Nanobody design against the bacterial cell shape determination protein CcmA

Target, CcmA: MKSESDLKIEKLLKKGVKIPNPESIEIGPEVDTNRISGDGVVIYSGCKIFGRSMLILQGSILGYEGPVTIESCQIGPHVELKGGFFRNAVFLKKSSMGSGANVREGTILEEESSGRPPRL

Starting nanobody, numbered sequentially along the chain: QVQLVESGGGSVQAGGSLRLSCAASGNTLSTYVTGWFRQAPGKEREGVAALMARFEVTYYADSVKGRFTVSLDNAKNTVYLQMNSLKPEDTALYYCAAVRNIRDLNGLRPSEYDYWGQGTQVTVSA

Structure prediction before any mutation:
């Protein structure tokens, strides 16, 4: 009997998400796979994805340098999260975060957020 | 809360072009998903084009892809629908709609949208 995470991983693979090691990742029960693009998205080993509001747009790459745990984030197109932990954040198109980053509540990583840290 | 006013409708011959405008007040469209919808007599309202402005992502119905382009002018807080190579089948009442977030990656579903304009008529003659 497949877990709910396993069923979600199957749906993502069918729609075109690249998951080199599907057995190593976890998709939380609240994550809606309809909000994850099948176009150019790659989810590397050990990544964990949680939260009802999670959004992942086309071309985004998670976990190339190390596992990414992400919860309730809105990930724009062509974003690269190389490793680390991210919660309740918005990543605008083509933004990038290096491995080991820890990003929490209300952070916007792009030019749209006045007074926020510079984009990476 | 945003208020939407469409303009730019009219009559044109097949093969012609029109540009529809949707001016917004009450809030800036740069953080909204904006959609264009149309309804021909006796048919259900259908999605035509949409723009997720924050992320610069667009959606198009297959029937208009390559002919229609949606865009936003932030300075004027106005979203446009450029309609080229118009066909009689494009004849309809066109609506602008907006919402803060869509629930899935299908920006062409009317049920996703909270705010609507009054509509502008487009008539394409053979």
């Amino acid at each position: 009997m497949k877990s709910e995470s396993d069923l979600k991983i199957e749906k993502l693979l069918k729609k075109g998400v690249k998951i080199p090691n599907p057995e190593s990742i976890e998709i939380g029960p609240e994550v809606d796979t309809n909000r994850i693009s099948g176009d150019g998205v790659v989810i590397y080993s050990g990544c964990k994805i949680f939260g009802r509001s999670m959004l992942i747009l086309q071309g985004s790459i998670l976990g190339y340098e190390g596992p990414v745990t992400i919860e309730s984030c809105q990930i724009g197109p062509h974003v690269e999260l190389k490793g680390g932990f991210f919660r309740n954040a918005v990543f605008l198109k083509k933004s990038s975060m290096g491995s080991g980053a820890n990003v929490r509540e209300g952070t916007i990583l792009e030019e749209e957020s006045s007074g926020r840290p510079p984009r990476l | 809360q945003v208020q939407l006013v469409e303009s730019g409708g009219g009559s044109v011959q097949a093969g012609g072009s029109l540009r529809l405008s949707c001016a917004a007040s009450g809030n800036t469209l740069s953080t909204y998903v904006t959609g264009w919808f149309r309804q021909a007599p006796g048919k259900e309202r259908e999605g035509v084009a949409a723009l997720m402005a924050r992320f610069e992502v667009t959606y198009y119905a297959d029937s208009v892809k390559g002919r229609f382009t949606v865009s936003l002018d932030n300075a004027k807080n106005t979203v446009y629908l450029q309609m080229n190579s118009l066909k009689p089948e494009d004849t309809a009442l066109y609506y602008c709609a907006a919402v803060r977030n869509i629930r899935d990656l299908n920006g062409l579903r009317p049920s996703e949208y909270d705010y609507w304009g009054q509509g502008t008529q487009v008539t394409v003659s053979a």

All structures and outcomes here come from prediction, not measurement, and real binding may differ.

1. Glu56→Asp + Arg103→Tyr is worth a look, because it is predicted to impair binding. In CDR2, Asp56 keeps the salt bridge to target Lys93 but loses the packing that glutamate made against it, plausibly because it is a methylene shorter. In CDR3, Tyr103 only grazes the region around target Asp32 and Arg35, much as arginine did. The starting design remains the parent sequence.

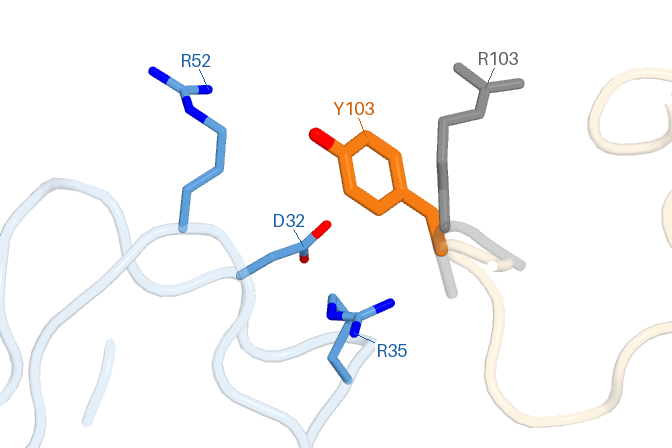
Arg103→Tyr near target Asp32, Arg35 and Arg52, with the old side chain gray, the new one orange and target residues blue, as in all close-ups. The close-ups each come from a single predicted structure, whose polar contacts are dashed; some don't hold up in repeat predictions, and the text doesn't count them.

2. When Val33→Thr + Arg54→Leu is introduced, predicted binding improves. Position 33, in CDR1, has no consistent target contact before or after. Leu54 lies against target Leu92 as arginine did, and an uncharged aliphatic group may suit that neighbor better, though the two effects cannot be separated. This candidate becomes the parent sequence.

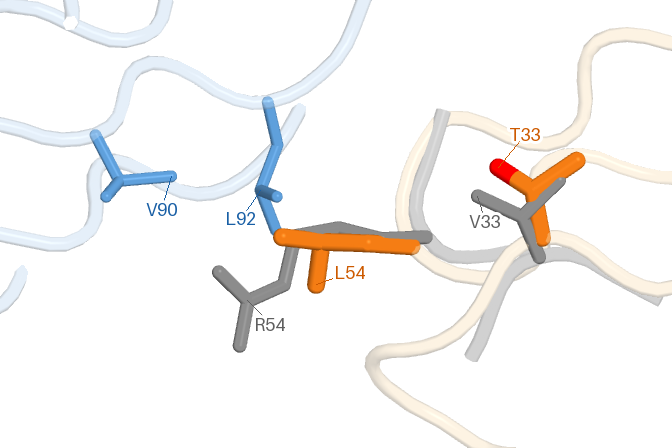
Arg54→Leu and Val33→Thr, with target Val90 and Leu92.

3. For Val57→Leu + Asp104→Leu, the computed verdict is much weaker binding. In the parent, Val57 rests on target Pro77 and Asp104 on target Asn34. The candidate has no reliable placement on the target, so we cannot see which contact suffers, and both substitutions are dropped.

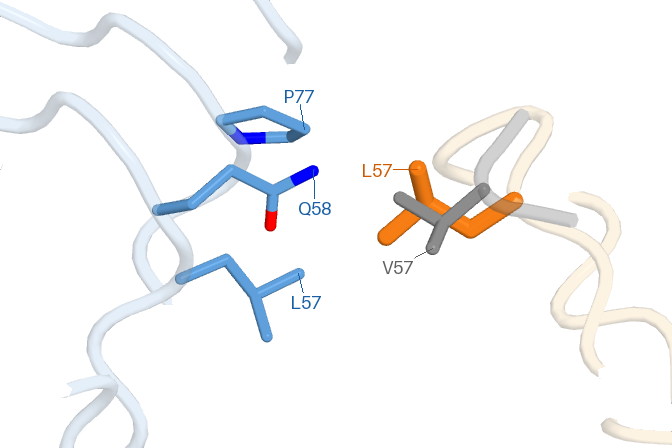
Val57→Leu beside target Leu57, Gln58 and Pro77.

4. Met52→Ser + Ile102→Asp is expected to impair binding severely, and no convincing complex emerges. The parent's Met52 just reaches target Leu57, while Ile102 hydrogen-bonds through its backbone to target Arg35. An acid near arginine sounds attractive, but a main-chain bond needs no charged side chain, and aspartate may disturb the loop that presents it.

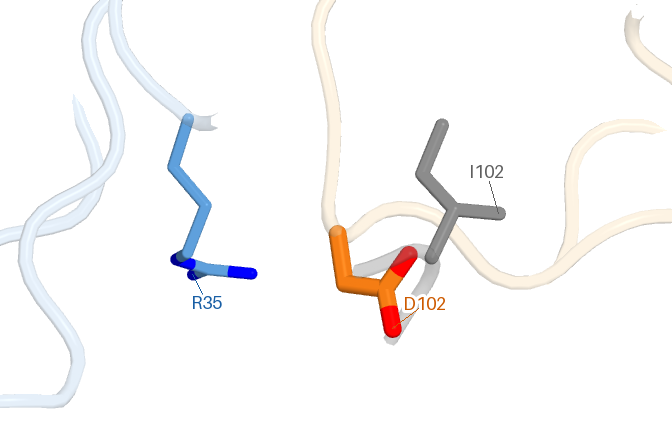
Ile102→Asp beside target Arg35.

5. With Met52→Trp + Leu105→Ser, predicted binding falls sharply and the docking becomes uncertain. The parent's Leu105 nestles among target Arg35, Ile36, Ser37 and Leu57. Serine probably leaves that space underfilled, while tryptophan may be too bulky where Met52 approaches target Leu57.

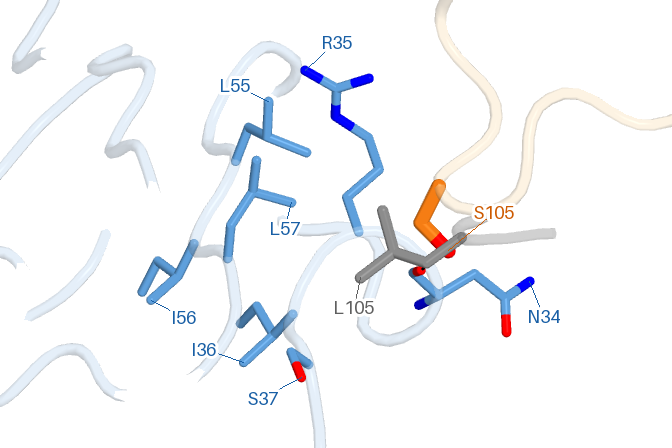
Leu105→Ser among target Asn34 to Ser37 and Leu55 to Leu57.

6. The modelled verdict on Leu54→Gly + Asp104→Leu is far poorer binding, with no dependable binding mode. Glycine removes the side chain that covers target Leu92 and may loosen CDR2. Leu104, replacing the aspartate against target Asn34, also featured in candidate 3, so either substitution could be responsible.

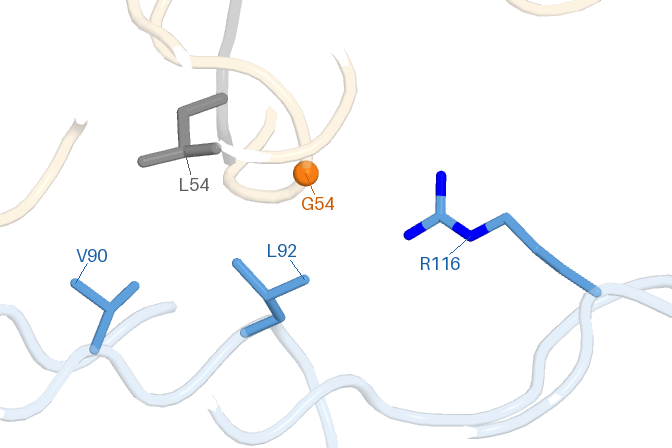
Leu54→Gly with target Val90, Leu92 and Arg116.

7. Asn101→Asp + Asp104→Tyr deserves attention, because it is predicted to strengthen binding. Tyr104 keeps the contact with target Asn34, and its ring could offer the amide a broader surface. Asp101 still brushes target Arg35 but no longer Gln74. The unchanged binder Arg103 now packs against target Asp32 and forms a salt bridge with it, suggesting a small CDR3 adjustment. Both substitutions join the parent sequence.

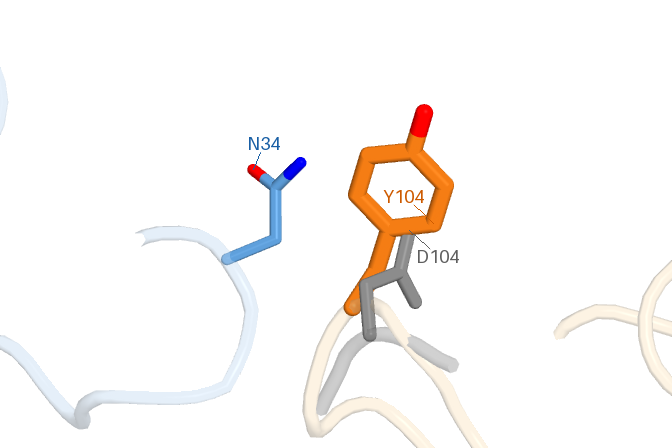
Asp104→Tyr beside target Asn34.

8. When Met52→Phe + Phe55→Ile enters the parent sequence, computed binding declines steeply, leaving no trustworthy complex. The parent's Phe55 spreads across target Leu55, Leu57, Gln74, Gly76, Pro77, Val90 and Leu92. Branched isoleucine may fit poorly where a flat ring lay, and a new ring at binder position 52 may crowd the same area.

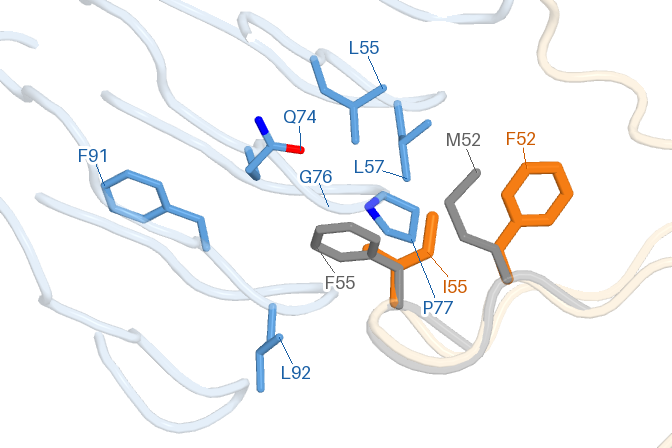
Phe55→Ile and Met52→Phe laid onto the parent's pose, with target residues including Leu55, Leu57, Gln74, Pro77 and Leu92.

9. For Leu54→Phe + Leu105→Arg, the prediction is much worse binding and an unresolved placement. Both of the parent's leucines have nonpolar partners, target Leu92 for Leu54 and target Ile36 and Leu57 for Leu105. Arg105 would bring positive charge into that setting, next to target Arg35, which seems unfavorable, though Phe54 may also contribute.

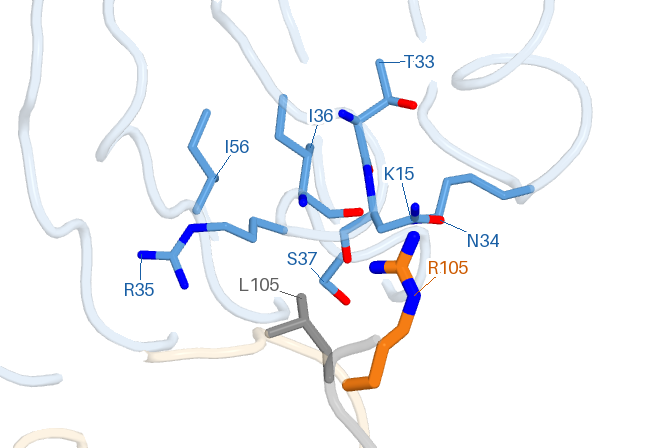
Leu105→Arg laid onto the parent's pose, with target residues including Asn34, Arg35, Ile36 and Ser37.

10. Tyr104→Thr + Leu105→Arg is instructive, because it is expected to weaken binding greatly. Again the nanobody finds no reliable position. Threonine removes the ring from target Asn34, and arginine replaces the leucine beside target Ile36 and Leu57. Its recurrence casts suspicion on Arg105 without isolating it.

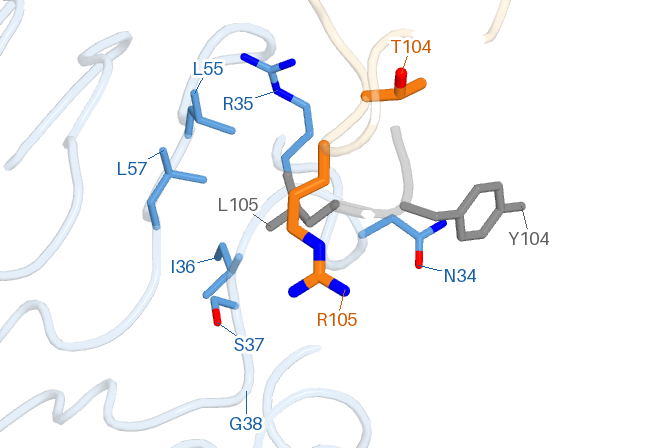
Leu105→Arg and Tyr104→Thr, with target Asn34 to Gly38, Leu55 and Leu57.

11. Introducing Phe55→His + Ile102→Leu + Tyr104→Phe improves predicted binding. His55 covers less than phenylalanine, giving up target Leu55, Val90 and Leu92, but it stays against target Leu57, Gln74, Gly76 and Pro77 and adds a hydrogen bond to Gln74. A flat ring with a polar edge plausibly suits this mixed surface. Leu102 preserves the backbone bond to target Arg35, and Phe104 still meets target Asn34 without a hydroxyl. Binder Arg103 loses its packing on target Asp32. The three share the credit and form the new parent sequence.

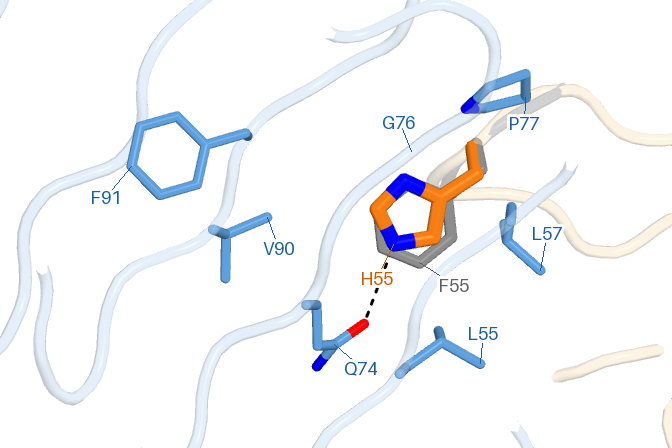
Phe55→His among target residues including Leu57, Gln74, Gly76 and Pro77.

12. The computed verdict on His55→Asn + Arg103→Ser + Leu105→Phe is far weaker binding, with no credible docking. Asparagine could still hydrogen-bond to target Gln74 but lacks a ring to lay over target Gly76 and Pro77. Phe105 may not fit where leucine meets target Arg35, Ser37 and Leu57, while Ser103 replaces an arginine that is now only marginally in contact.

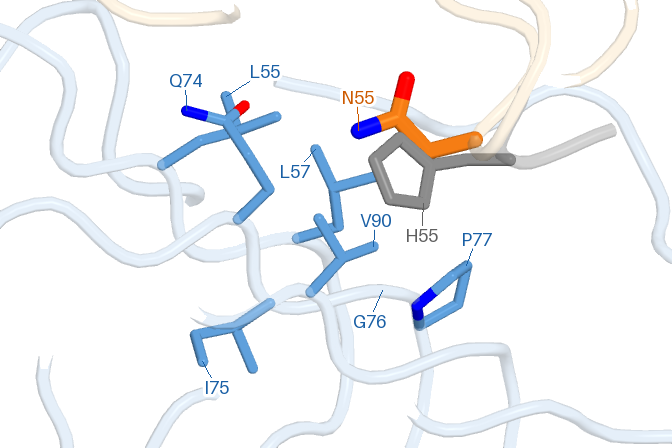
His55→Asn with target residues including Leu57 and Gln74 to Pro77.

13. Leu54→Asn + Leu102→Glu is predicted to damage binding badly, and the complex is poorly defined. Asparagine would put a polar amide against target Leu92. Glu102 replaces the residue whose backbone bonds to target Arg35, and as in candidate 4, an acid here brings no evident reward.

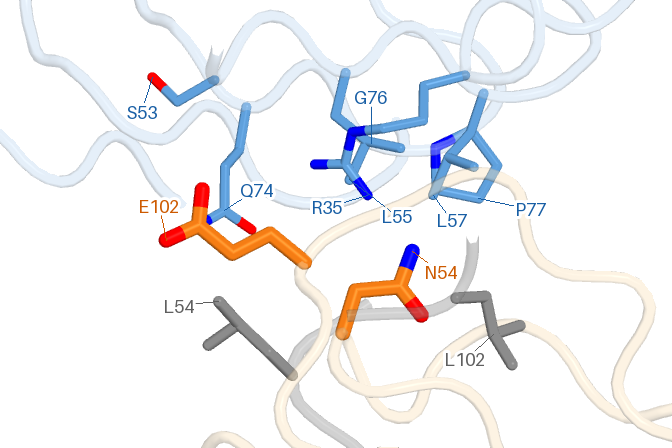
Leu54→Asn and Leu102→Glu laid onto the parent's pose, with target residues including Arg35, Leu55, Leu57 and Gln74.

14. When Leu54→Phe + Val57→Ile + Arg103→Lys is introduced, modelled binding drops sharply and the placement cannot be trusted. Lysine keeps the charge at position 103, but the CDR2 substitutions enlarge the side chains on target Leu92 and Pro77. Crowding is a reasonable guess, although no contacts are available to confirm it.

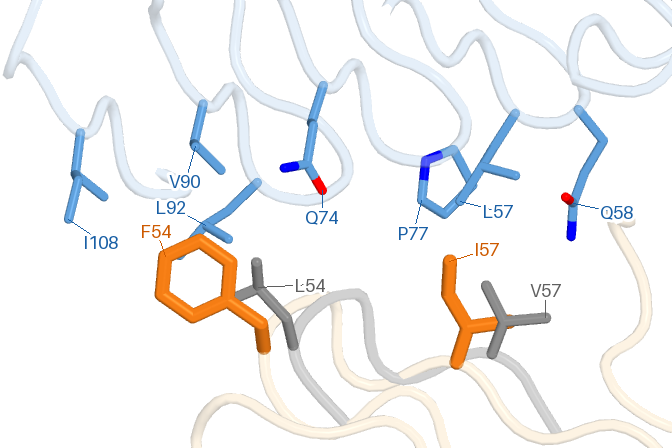
Leu54→Phe and Val57→Ile, with target residues including Pro77, Val90 and Leu92.

15. For Glu56→Met + Phe104→Leu, the predicted verdict is weaker binding. Met56 still lies along target Lys93 but cannot form the salt bridge. Together with candidate 1, this suggests glutamate supplies both useful length and charge. Leu104 keeps the contact with target Asn34, but neighboring binder Leu105 loses target Ser37, so CDR3 may share the cost. The parent sequence stands.

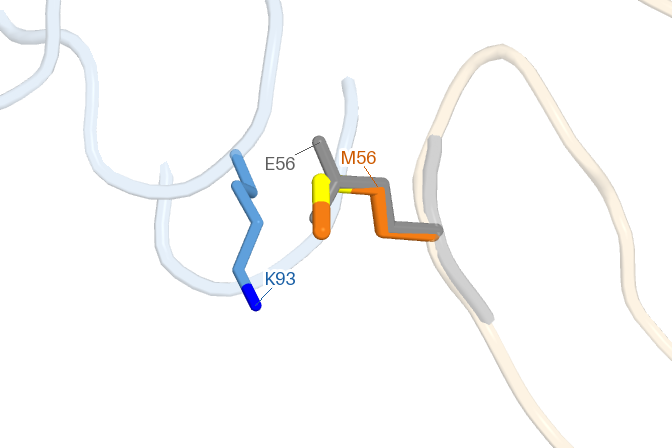
Glu56→Met beside target Lys93.

16. Arg103→Gly + Phe104→Tyr merits a look, because it is expected to reduce binding greatly. Tyr104 leaves target Asn34 and, like Gly103, only skims target Arg35. The losses spread: binder Leu102 loses its backbone bond to target Arg35, Leu105 its packing on target Leu57, and Glu56 its packing on target Lys93. Since candidate 7 accommodates Tyr104, glycine is the likelier cause, perhaps by making CDR3 too flexible.

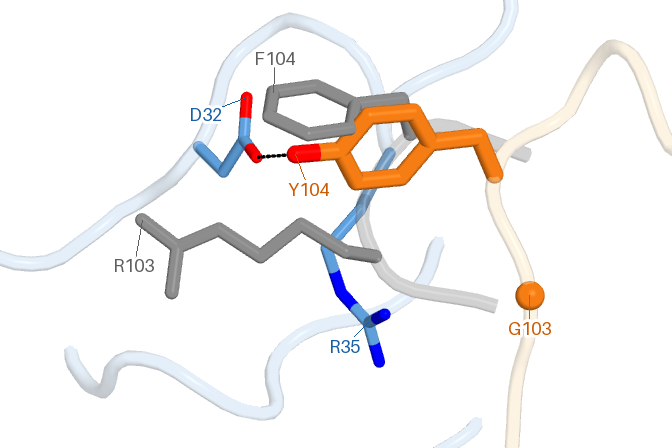
Arg103→Gly and Phe104→Tyr near target Asp32 and Arg35, with the parent laid onto the candidate's pose.

17. With Leu54→Phe + Phe104→Leu, predicted binding declines steeply. Phe54 reaches target Val90 as well as Leu92, and Leu104 remains against target Asn34, so the contacts do not explain the result. Candidate 15 also carries Leu104 and loses less, which points toward Phe54 as a liability despite its extra contact.

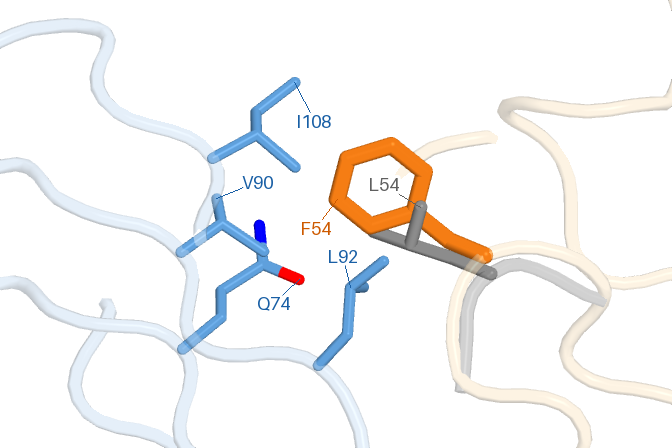
Leu54→Phe with target Gln74, Val90, Leu92 and Ile108.

18. The modelled verdict on Arg103→Lys + Leu105→Pro is much poorer binding. Lys103 remains peripheral and no longer reaches target Asp32. Pro105 meets target Asn34 instead of Arg35, Ser37 and Leu57, and binder Met52 also loses its packing on target Leu57. Proline's short, constrained ring probably cannot fill the space that leucine occupies.

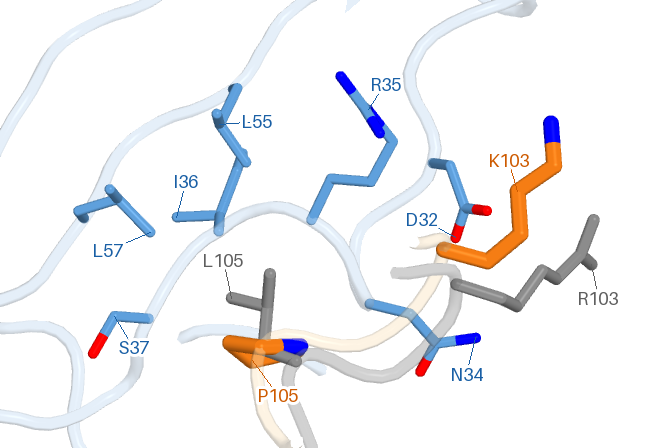
Leu105→Pro and Arg103→Lys, with target Asp32, Asn34 to Ser37, Leu55 and Leu57.

The best design overall is candidate 11, which has a confidently modelled interface and is predicted to bind far better than the start. It carries Val33→Thr + Arg54→Leu + Phe55→His + Asn101→Asp + Ile102→Leu + Asp104→Phe.

Final nanobody: QVQLVESGGGSVQAGGSLRLSCAASGNTLSTYTTGWFRQAPGKEREGVAALMALHEVTYYADSVKGRFTVSLDNAKNTVYLQMNSLKPEDTALYYCAAVRDLRFLNGLRPSEYDYWGQGTQVTVSA

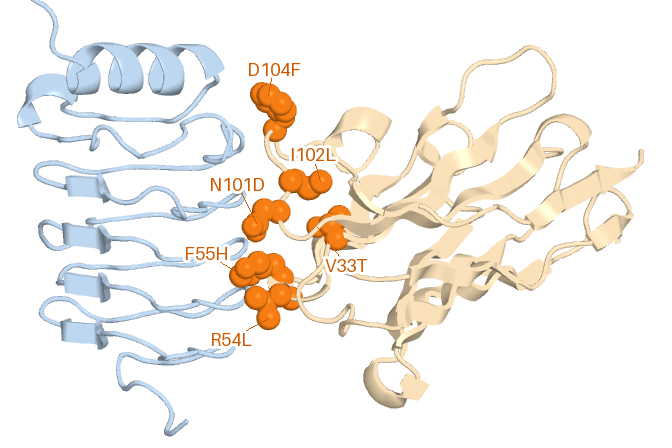
The whole final complex, with the target pale blue, the binder pale orange and side chains that differ from the start as orange spheres.

The predictions favor a binder that holds this loop-rich CcmA surface with both CDR2 and CDR3, though every preference is inferred from combined substitutions. In CDR2, they favor Met52 against target Leu57, a medium aliphatic Leu54 on target Leu92 and a compact Val57 on target Pro77. Position 55 appears to want a flat ring over target Gly76 and Pro77, with histidine also able to hydrogen-bond to target Gln74. Glu56 provides both packing and a salt bridge to target Lys93.

In CDR3, they favor an aliphatic residue at 102 with its backbone bonded to target Arg35, an aromatic ring at 104 against target Asn34, and Leu105 against target Arg35, Ser37 and Leu57. Arg103 is best retained despite its light contacts. The models argue against phenylalanine, glycine or asparagine at 54, larger side chains at 57, acids at 102, glycine at 103, and every replacement tried at 52, 56 and 105.